# Antibody recognition of lasso peptide biosynthesis B2 protein

The target is a bacterial lasso peptide biosynthesis B2 protein, or possibly one domain of it.

Target sequence: MVVRPWFVTAFGAVALARWSLRFGGFRRTLRWARWYGDRVAGRATRGVPDRIARGVAVAAAFFPGRAICLEQSVALYLLLRRWGHPATLRVGVQPYPFLAHAWVELDGAPLLENDDDMVKFVAFPEAFA

Starting antibody Fv, numbered sequentially along each chain: VH: QVQLVESGGGVVQPGRSLRLSCAASGFTFSDYSMHWVRQTPDRGLEWVAIIHYEGSNKFYADSVKGRFTISRDNYKNTLYLQMNSLRAEDTAVYFCARLNTDYRGSPALVYWGQGTLVTVSS VL: DIQMTQSPSTLSASVGDRVTITCRASQSIGDDLAWYQQKPGKAPKLLIYKASTLQTGVPSRFSGSGSGTEFTLTISGLQPDDFVTYYCLQSFRLYTFGQGTKVEIK

Structure prediction before any mutation:
């Protein structure tokens, strides 16, 4: 039952990210997410990162309105860290036209992003928060 | 004992193509992102490309984007670099490299092959 | 695109000296910087990652510092095997090496 258990976990992670962003705000959400990631560091890896990322995207589609890139990225970060992958949560901006974007990296490269999309964004250093 | 062995280097004319291979052993190949890095005496080390685990995510240095394609075959434990439209400035020793996966911080290229020489000249 | 400027390009020193090599990034990269050593004819060897963390098995005479845009590799008490080339690598936005610093015997 791989689809059902991980889907509930992915759905829960997106919901948690949405709740945290709405009531805790951007900076607090990044801070506690990264705190969690550091707390669980060193766990044995489980699952395939590409499939975990797809699972988050599928779960996000079931949210009414908008499971935005920031909500999905926080959720993906939490799940990858929970399952032992040393993911990094990035946030960046495109200045003209202004656009904010969040994404998750593994091994120094974005997951589920292509080169052309990412050239436009200037990332904040992780220590900023 | 992680082992990476590059092959497929040689002399080719500008505008031609060449395919490099990197045979991996001593670790579970599909669990790791893989890289190509090249080196010339006058420009030093230059990162070329990365490919993630199942091969869906690929990223390239600007100098090779559109001309080179990184790929992997996880059943054969082999990493590839297809180099098209070769130029004289692509002349270099090409290394494949693997990250150290045990760190809670930034990635680091710890395991390297011996390299294979590619010479692009008329 | 992040450029890494490494200085000096060549450094002359004697055994036992304390030397420093600097890497400057064109934008802030936090602490996503590594230092590599490369002996002639060999693949690079990781010395320091995350700007200041010493890789397992690397002698303690190597140390790294810095964050943001400026980073320093320090070698305290140069040994004969240290007269080789050193590179920095940023991993904040993909990967970019510095140009390299060759440490030569005076």
């Amino acid at each position: 039952m791989v689809v059902r258990p991980w889907f509930v976990t992915a759905f829960g992670a997106v919901a948690l990210a949405r709740w945290s962003l709405r009531f805790g705000g951007f900076r607090r959400t990044l801070r506690w997410a990264r705190w969690y990631g550091d707390r669980v560091a060193g766990r044995a890896t489980r699952g395939v990162p590409d499939r975990i990322a797809r699972g988050v995207a599928v779960a996000a589609a079931f949210f009414p309105g908008r499971a935005i890139c920031l909500e999905q990225s926080v959720a993906l970060y939490l799940l990858l860290r929970r399952w032992g992958h040393p993911a990094t949560l990035r946030v960046g901006v495109q200045p003209y036209p202004f656009l904010a974007h969040a994404w998750v990296e593994l091994d120094g490269a974005p997951l589920l992003e292509n080169d052309d999309d990412m050239v436009k964004f200037v990332a904040f250093p992780e220590a900023f928060a | 004992q992680v082992q990476l062995v590059e092959s497929g280097g040689g002399v080719v004319q500008p505008g031609r193509s060449l395919r490099l291979s990197c045979a991996a052993s001593g670790f579970t190949f599909s669990d790791y992102s893989m890289h190509w890095v090249r080196q010339t005496p006058d420009r030093g080390l230059e990162w070329v490309a990365i490919i993630h685990y199942e091969g869906s995510n690929k990223f390239y240095a600007d100098s090779v984007k559109g001309r080179f394609t990184i790929s992997r075959d996880n059943y054969k434990n082999t990493l590839y670099l297809q180099m098209n439209s070769l130029r004289a400035e692509d002349t270099a020793v090409y290394f494949c490299a693997r990250l150290n996966t045990d760190y809670r911080g930034s990635p680091a290229l710890v395991y390297w092959g011996q390299g294979t020489l590619v010479t692009v000249s008329s | 695109d992040i450029q890494m400027t490494q200085s000096p390009s060549t450094l002359s020193a004697s055994v036992g000296d304390r030397v420093t090599i600097t890497c400057r990034a064109s934008q802030s990269i936090g602490d996503d910087l590594a230092w590599y050593q490369q002996k002639p004819g060999k693949a690079p060897k990781l010395l320091i990652y995350k700007a200041s963390t010493l890789q397992t098995g690397v002698p303690s005479r190597f140390s790294g510092s810095g964050s943001g845009t400026e980073f320093t590799l320090t070698i305290s008490g140069l040994q004969p095997d240290d007269f080789v080339t050193y590179y920095c690598l940023q991993s904040f936005r993909l990967y970019t090496f510095g140009q390299g610093t060759k440490v030569e015997i005076k």

Every structure and binding effect described here is a computed prediction, and none has been measured.

## Step 1: VH F59K + L99Y

VH F59, in CDR-H2, rests against target A109, P110, N114 and D115, while VH L99, in CDR-H3, touches target D107. With lysine and tyrosine in their places, the antibody is a far poorer predicted binder, and the starting sequence remains the working design. No reliable complex emerges. Losing the ring at 59 or crowding D107 could be responsible, but the pair cannot be separated.

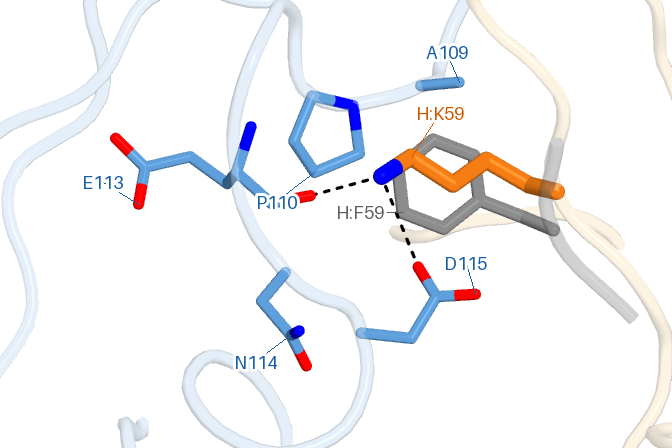
VH F59K beside target A109, P110 and D115, with the old side chain gray, the new one orange and target residues blue. Each close-up shows one of several predicted models, with close polar atoms joined by dashes; only those that persist from model to model count as bonds in the text.

## Step 2: VL F92Y

VL F92, in CDR-L3, lies against target R90, A123, F124 and P125, and its backbone hydrogen-bonds to R90. Adding a hydroxyl leaves predicted binding about level, so phenylalanine stays. Tyrosine keeps the packing and bonds to the backbone of A123 and F124, but the R90 bond disappears. The exchanged bonds may roughly cancel.

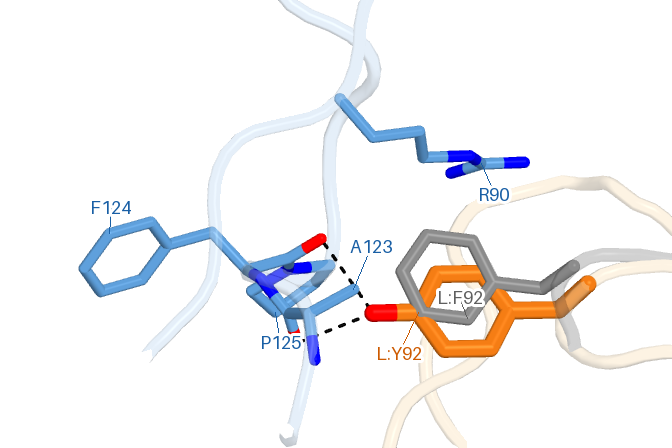
VL F92Y with target R90, A123, F124 and P125.

## Step 3: VH E54K + R104L

VH E54 contacts target V48 and forms a salt bridge with target R51, whereas VH R104 only grazes target R81. The double substitution brings a large predicted loss and is dropped. The model cannot place this antibody with confidence. Lysine facing R51 would turn attraction into repulsion, although removing the CDR-H3 arginine may also matter.

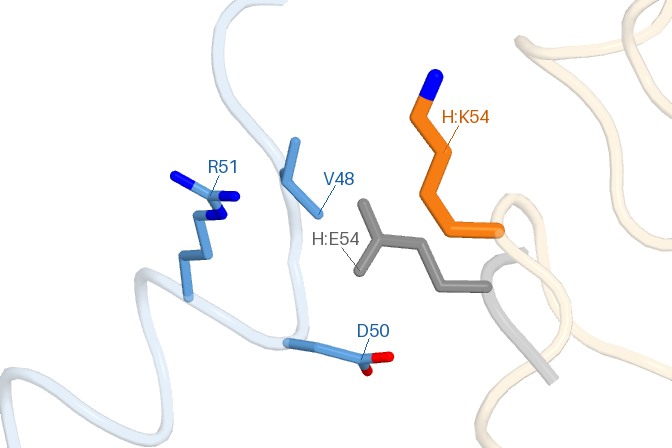
VH E54K near target V48, D50 and R51.

## Step 4: VH Y53R

VH Y53, in CDR-H2, leans on target P49 and L106 and hydrogen-bonds to target D107. The arginine variant is predicted to bind better and becomes the working design. R53 forms a salt bridge with D107 and a hydrogen bond with target H85, and the backbone of VH R104 now bonds to target R81. A long, positively charged side chain probably complements the aspartate better than a neutral hydroxyl does.

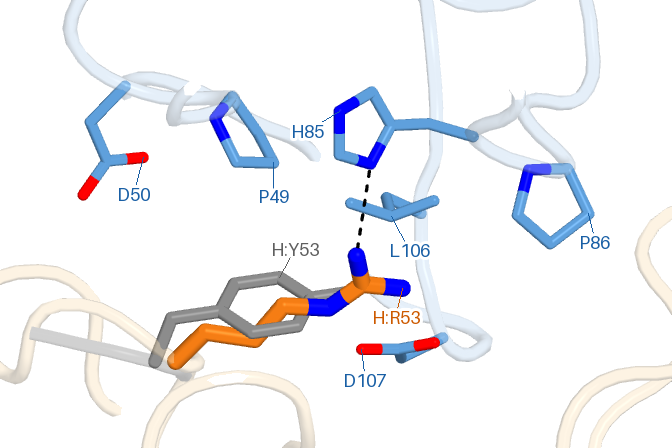
VH Y53R among target P49, H85, L106 and D107.

## Step 5: VH Y103P

VH Y103, in CDR-H3, touches target A41 and bonds through its backbone to target R81. Proline comes out ahead in the prediction and is carried forward. It preserves both interactions and also meets target G42, while neighboring VH R104 settles against target D38. The compact ring may fit this surface more closely, and its restricted backbone may steady the loop.

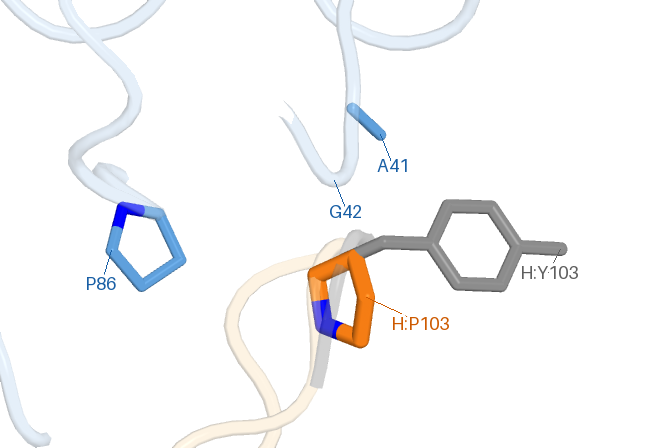
VH Y103P with target A41, G42 and P86.

## Step 6: VH R53W + VL S91L

VH R53 engages target H85 and D107, and VL S91, in CDR-L3, barely reaches target G108. Enlarging both into hydrophobic residues gives a much poorer predicted binder, which is set aside. No dependable binding arrangement is found. Tryptophan cannot supply the salt bridge, and leucine may crowd the target loop, so either could contribute.

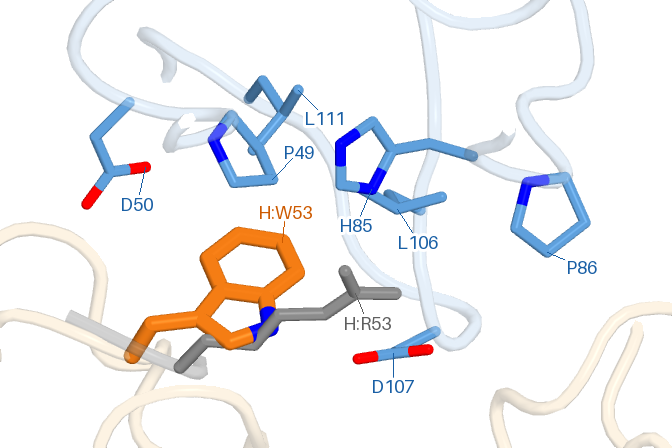
VH R53W surrounded by target P49, H85, L106 and D107.

## Step 7: VL S28D

VL S28, in CDR-L1, makes only glancing contact with target P125. Aspartate produces no appreciable predicted change and is not adopted. It packs against P125, and VH H52 picks up contact with target L106. Proline offers the carboxylate no charged partner, which may be why closer contact earns so little.

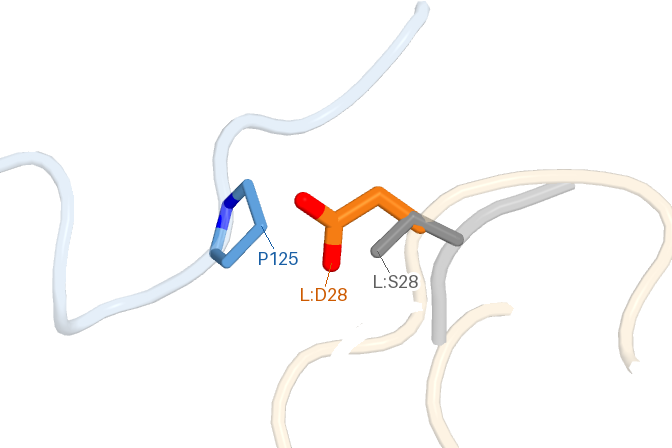
VL S28D next to target P125.

## Step 8: VH R53I

Here isoleucine alone replaces the VH arginine that links target H85 and D107. The variant is predicted to bind worse, and R53 is retained. I53 finds no lasting contact, and VH H52 loses its packing against target L111. A short, branched hydrocarbon appears to lack both the reach and the polarity this site favors.

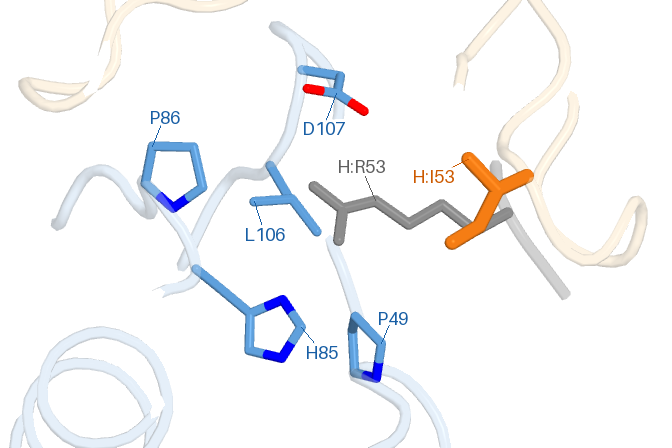
VH R53I with target P49, H85, L106 and D107.

## Step 9: VH R53Q + N57L

In the working design, VH R53 bonds to target H85 and D107, and VH N57 to the backbone of target P110. Glutamine and leucine together come out far behind in the prediction, and neither is kept. Q53 touches target P49 and L57 touches target L111, but the original polar links are gone. VH E54 gains salt bridges to target R51 and R54, which apparently cannot compensate. The result fits a preference for arginine at 53, though N57L may share the cost.

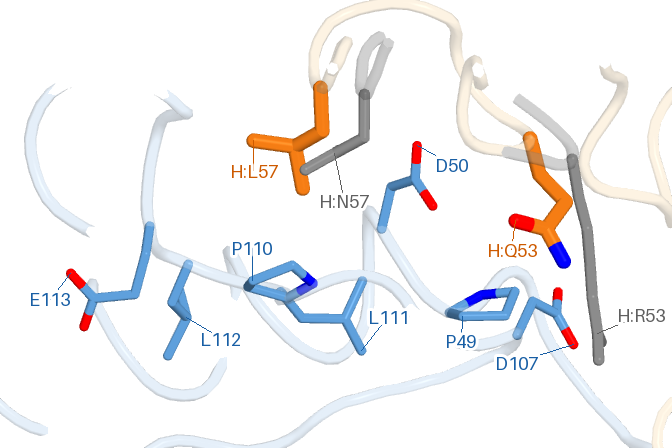
VH R53Q + N57L with target P49, D107, P110 and L111.

## Step 10: VH L99T + VL D32P

VH L99 sits against target D107, and VL D32, in CDR-L1, forms a salt bridge with target R90. The combination is a predicted gain and becomes the working design. T99 still touches D107, while P32 has no persistent target contact. Elsewhere, VH H52 gains a hydrogen bond to the target's A109 backbone, and VH N57 bonds to target D50 and the L112 backbone. A smaller, more polar neighbor for D107 may let CDR-H2 seat better, or proline may reshape CDR-L1 favorably. Neither substitution can be credited alone.

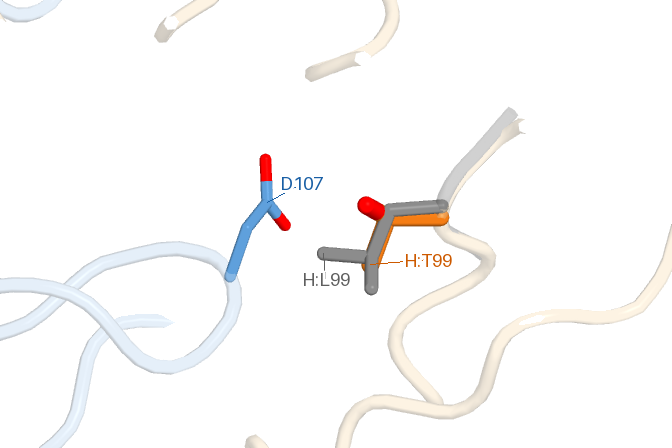
VH L99T beside target D107.

## Step 11: VH F59H

The ring of VH F59 now covers target A109, P110 and D115. With histidine, the prediction is essentially unchanged, and F59 stays. H59 keeps that packing and hydrogen-bonds to D115 and the P110 backbone. VH H52 gains contact with target L106, but framework residue VH K65 loses its salt bridge to D115. These changes plausibly offset one another.

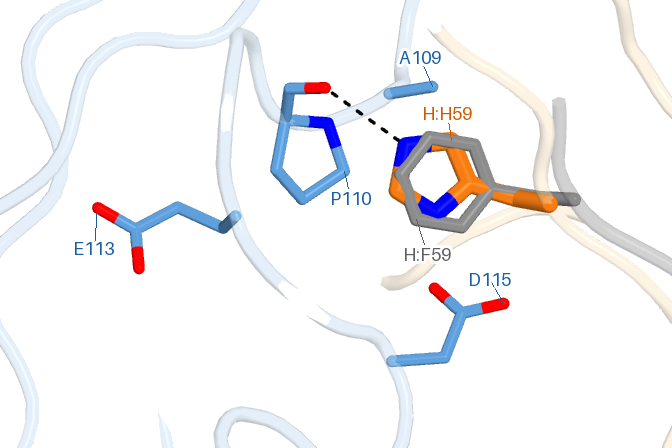
VH F59H with target A109, P110 and D115.

## Step 12: VL R93G

VL R93, in CDR-L3, hydrogen-bonds to the backbone of target M118. Removing its side chain is roughly neutral in the prediction, and the working design stands. G93 makes no steady contact, and the bond from the VL F92 backbone to target R90 also disappears. The contacts do not explain this tolerance, though those bonds may simply contribute little.

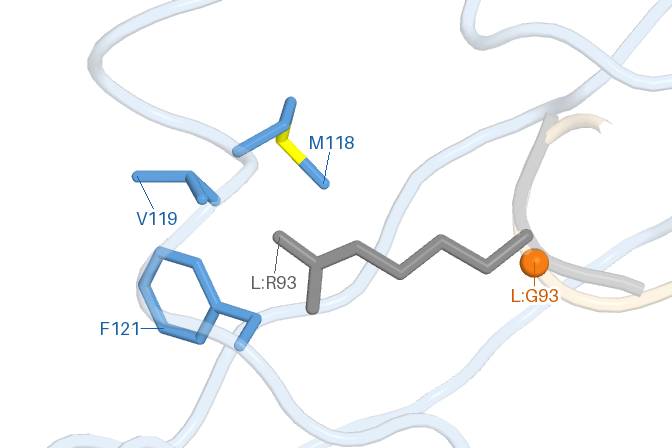
VL R93G near target M118, V119 and F121.

## Step 13: VH H52G + P107N

VH H52 bonds to the backbone of target L106 and A109 and packs against A109 and L111. VH P107, in CDR-H3, touches target D107. This pair of substitutions is predicted to bind far worse and is discarded. The complex no longer has a well-defined arrangement. Glycine removes a well-connected side chain and asparagine may loosen CDR-H3, but their individual costs are unknown.

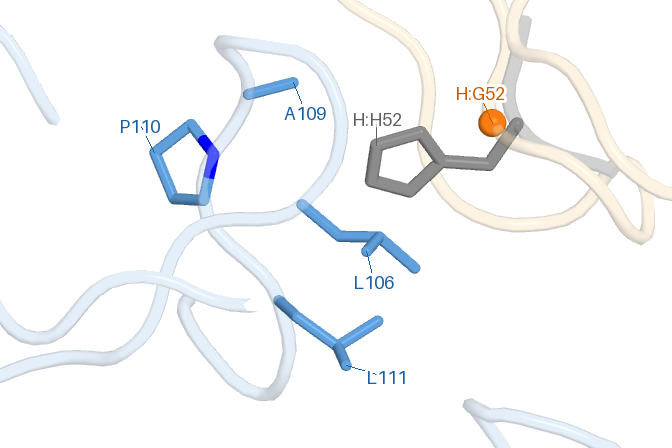
VH H52G with target L106, A109, P110 and L111.

## Step 14: VH S56Y

VH S56, in CDR-H2, hydrogen-bonds to D50 on a target helix. Tyrosine makes a poorer predicted binder, so serine remains. Y56 merely packs against D50, and VH N57 loses its bond to the target's L112 backbone. The bulky ring probably carries the hydroxyl too far out and disturbs its neighbor.

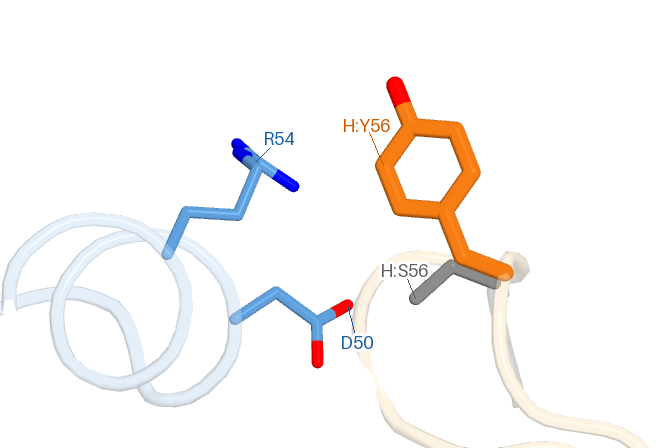
VH S56Y with target D50 and R54.

## The resulting design

The best design comes from step 10 and carries VH Y53R + L99T + Y103P and VL D32P. It is predicted to bind far better than the starting antibody, with a confidently modelled interface.

Final sequence: VH: QVQLVESGGGVVQPGRSLRLSCAASGFTFSDYSMHWVRQTPDRGLEWVAIIHREGSNKFYADSVKGRFTISRDNYKNTLYLQMNSLRAEDTAVYFCARTNTDPRGSPALVYWGQGTLVTVSS VL: DIQMTQSPSTLSASVGDRVTITCRASQSIGDPLAWYQQKPGKAPKLLIYKASTLQTGVPSRFSGSGSGTEFTLTISGLQPDDFVTYYCLQSFRLYTFGQGTKVEIK

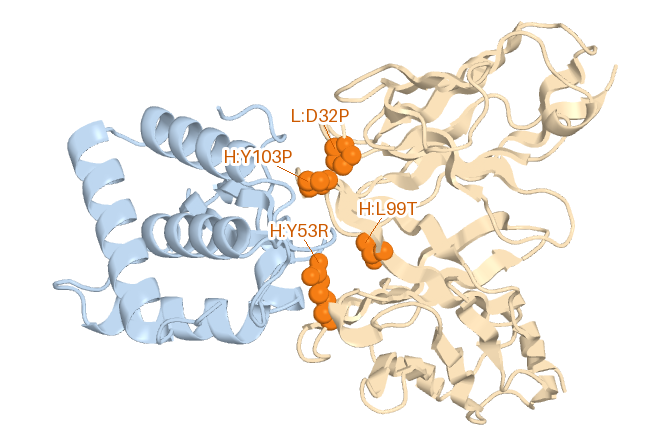
The final complex, with the target pale blue, the antibody pale orange and side chains that differ from the start as orange spheres.

## What this target wants

The predictions favor an interface centered on target D107 and its loop. VH R53 supplies a positive charge, VH S33 and T101 hydrogen-bond to the aspartate, and VH T99 and P107 pack against it. VH H52, VH N57 and VL Y95 bond to the loop's backbone. Nearby, target D50 is best served by a small hydrogen-bond donor at VH 56.

Compact proline at VH 103 suits target A41 and G42, with VH R104 pairing with target D38. Either ring tried at VH 59 or VL 92 fares similarly, and VL 28 and 93 tolerate the changes tested. The salt bridge from VL 32 to target R90 can be given up, at least alongside VH L99T.

The predictions argue against an uncharged residue at VH 53 and against tyrosine's bulk at VH 56. They also disfavor VH F59K + L99Y, E54K + R104L and H52G + P107N, though only as pairs. Extra contacts count for little, it seems, when they displace existing polar partners.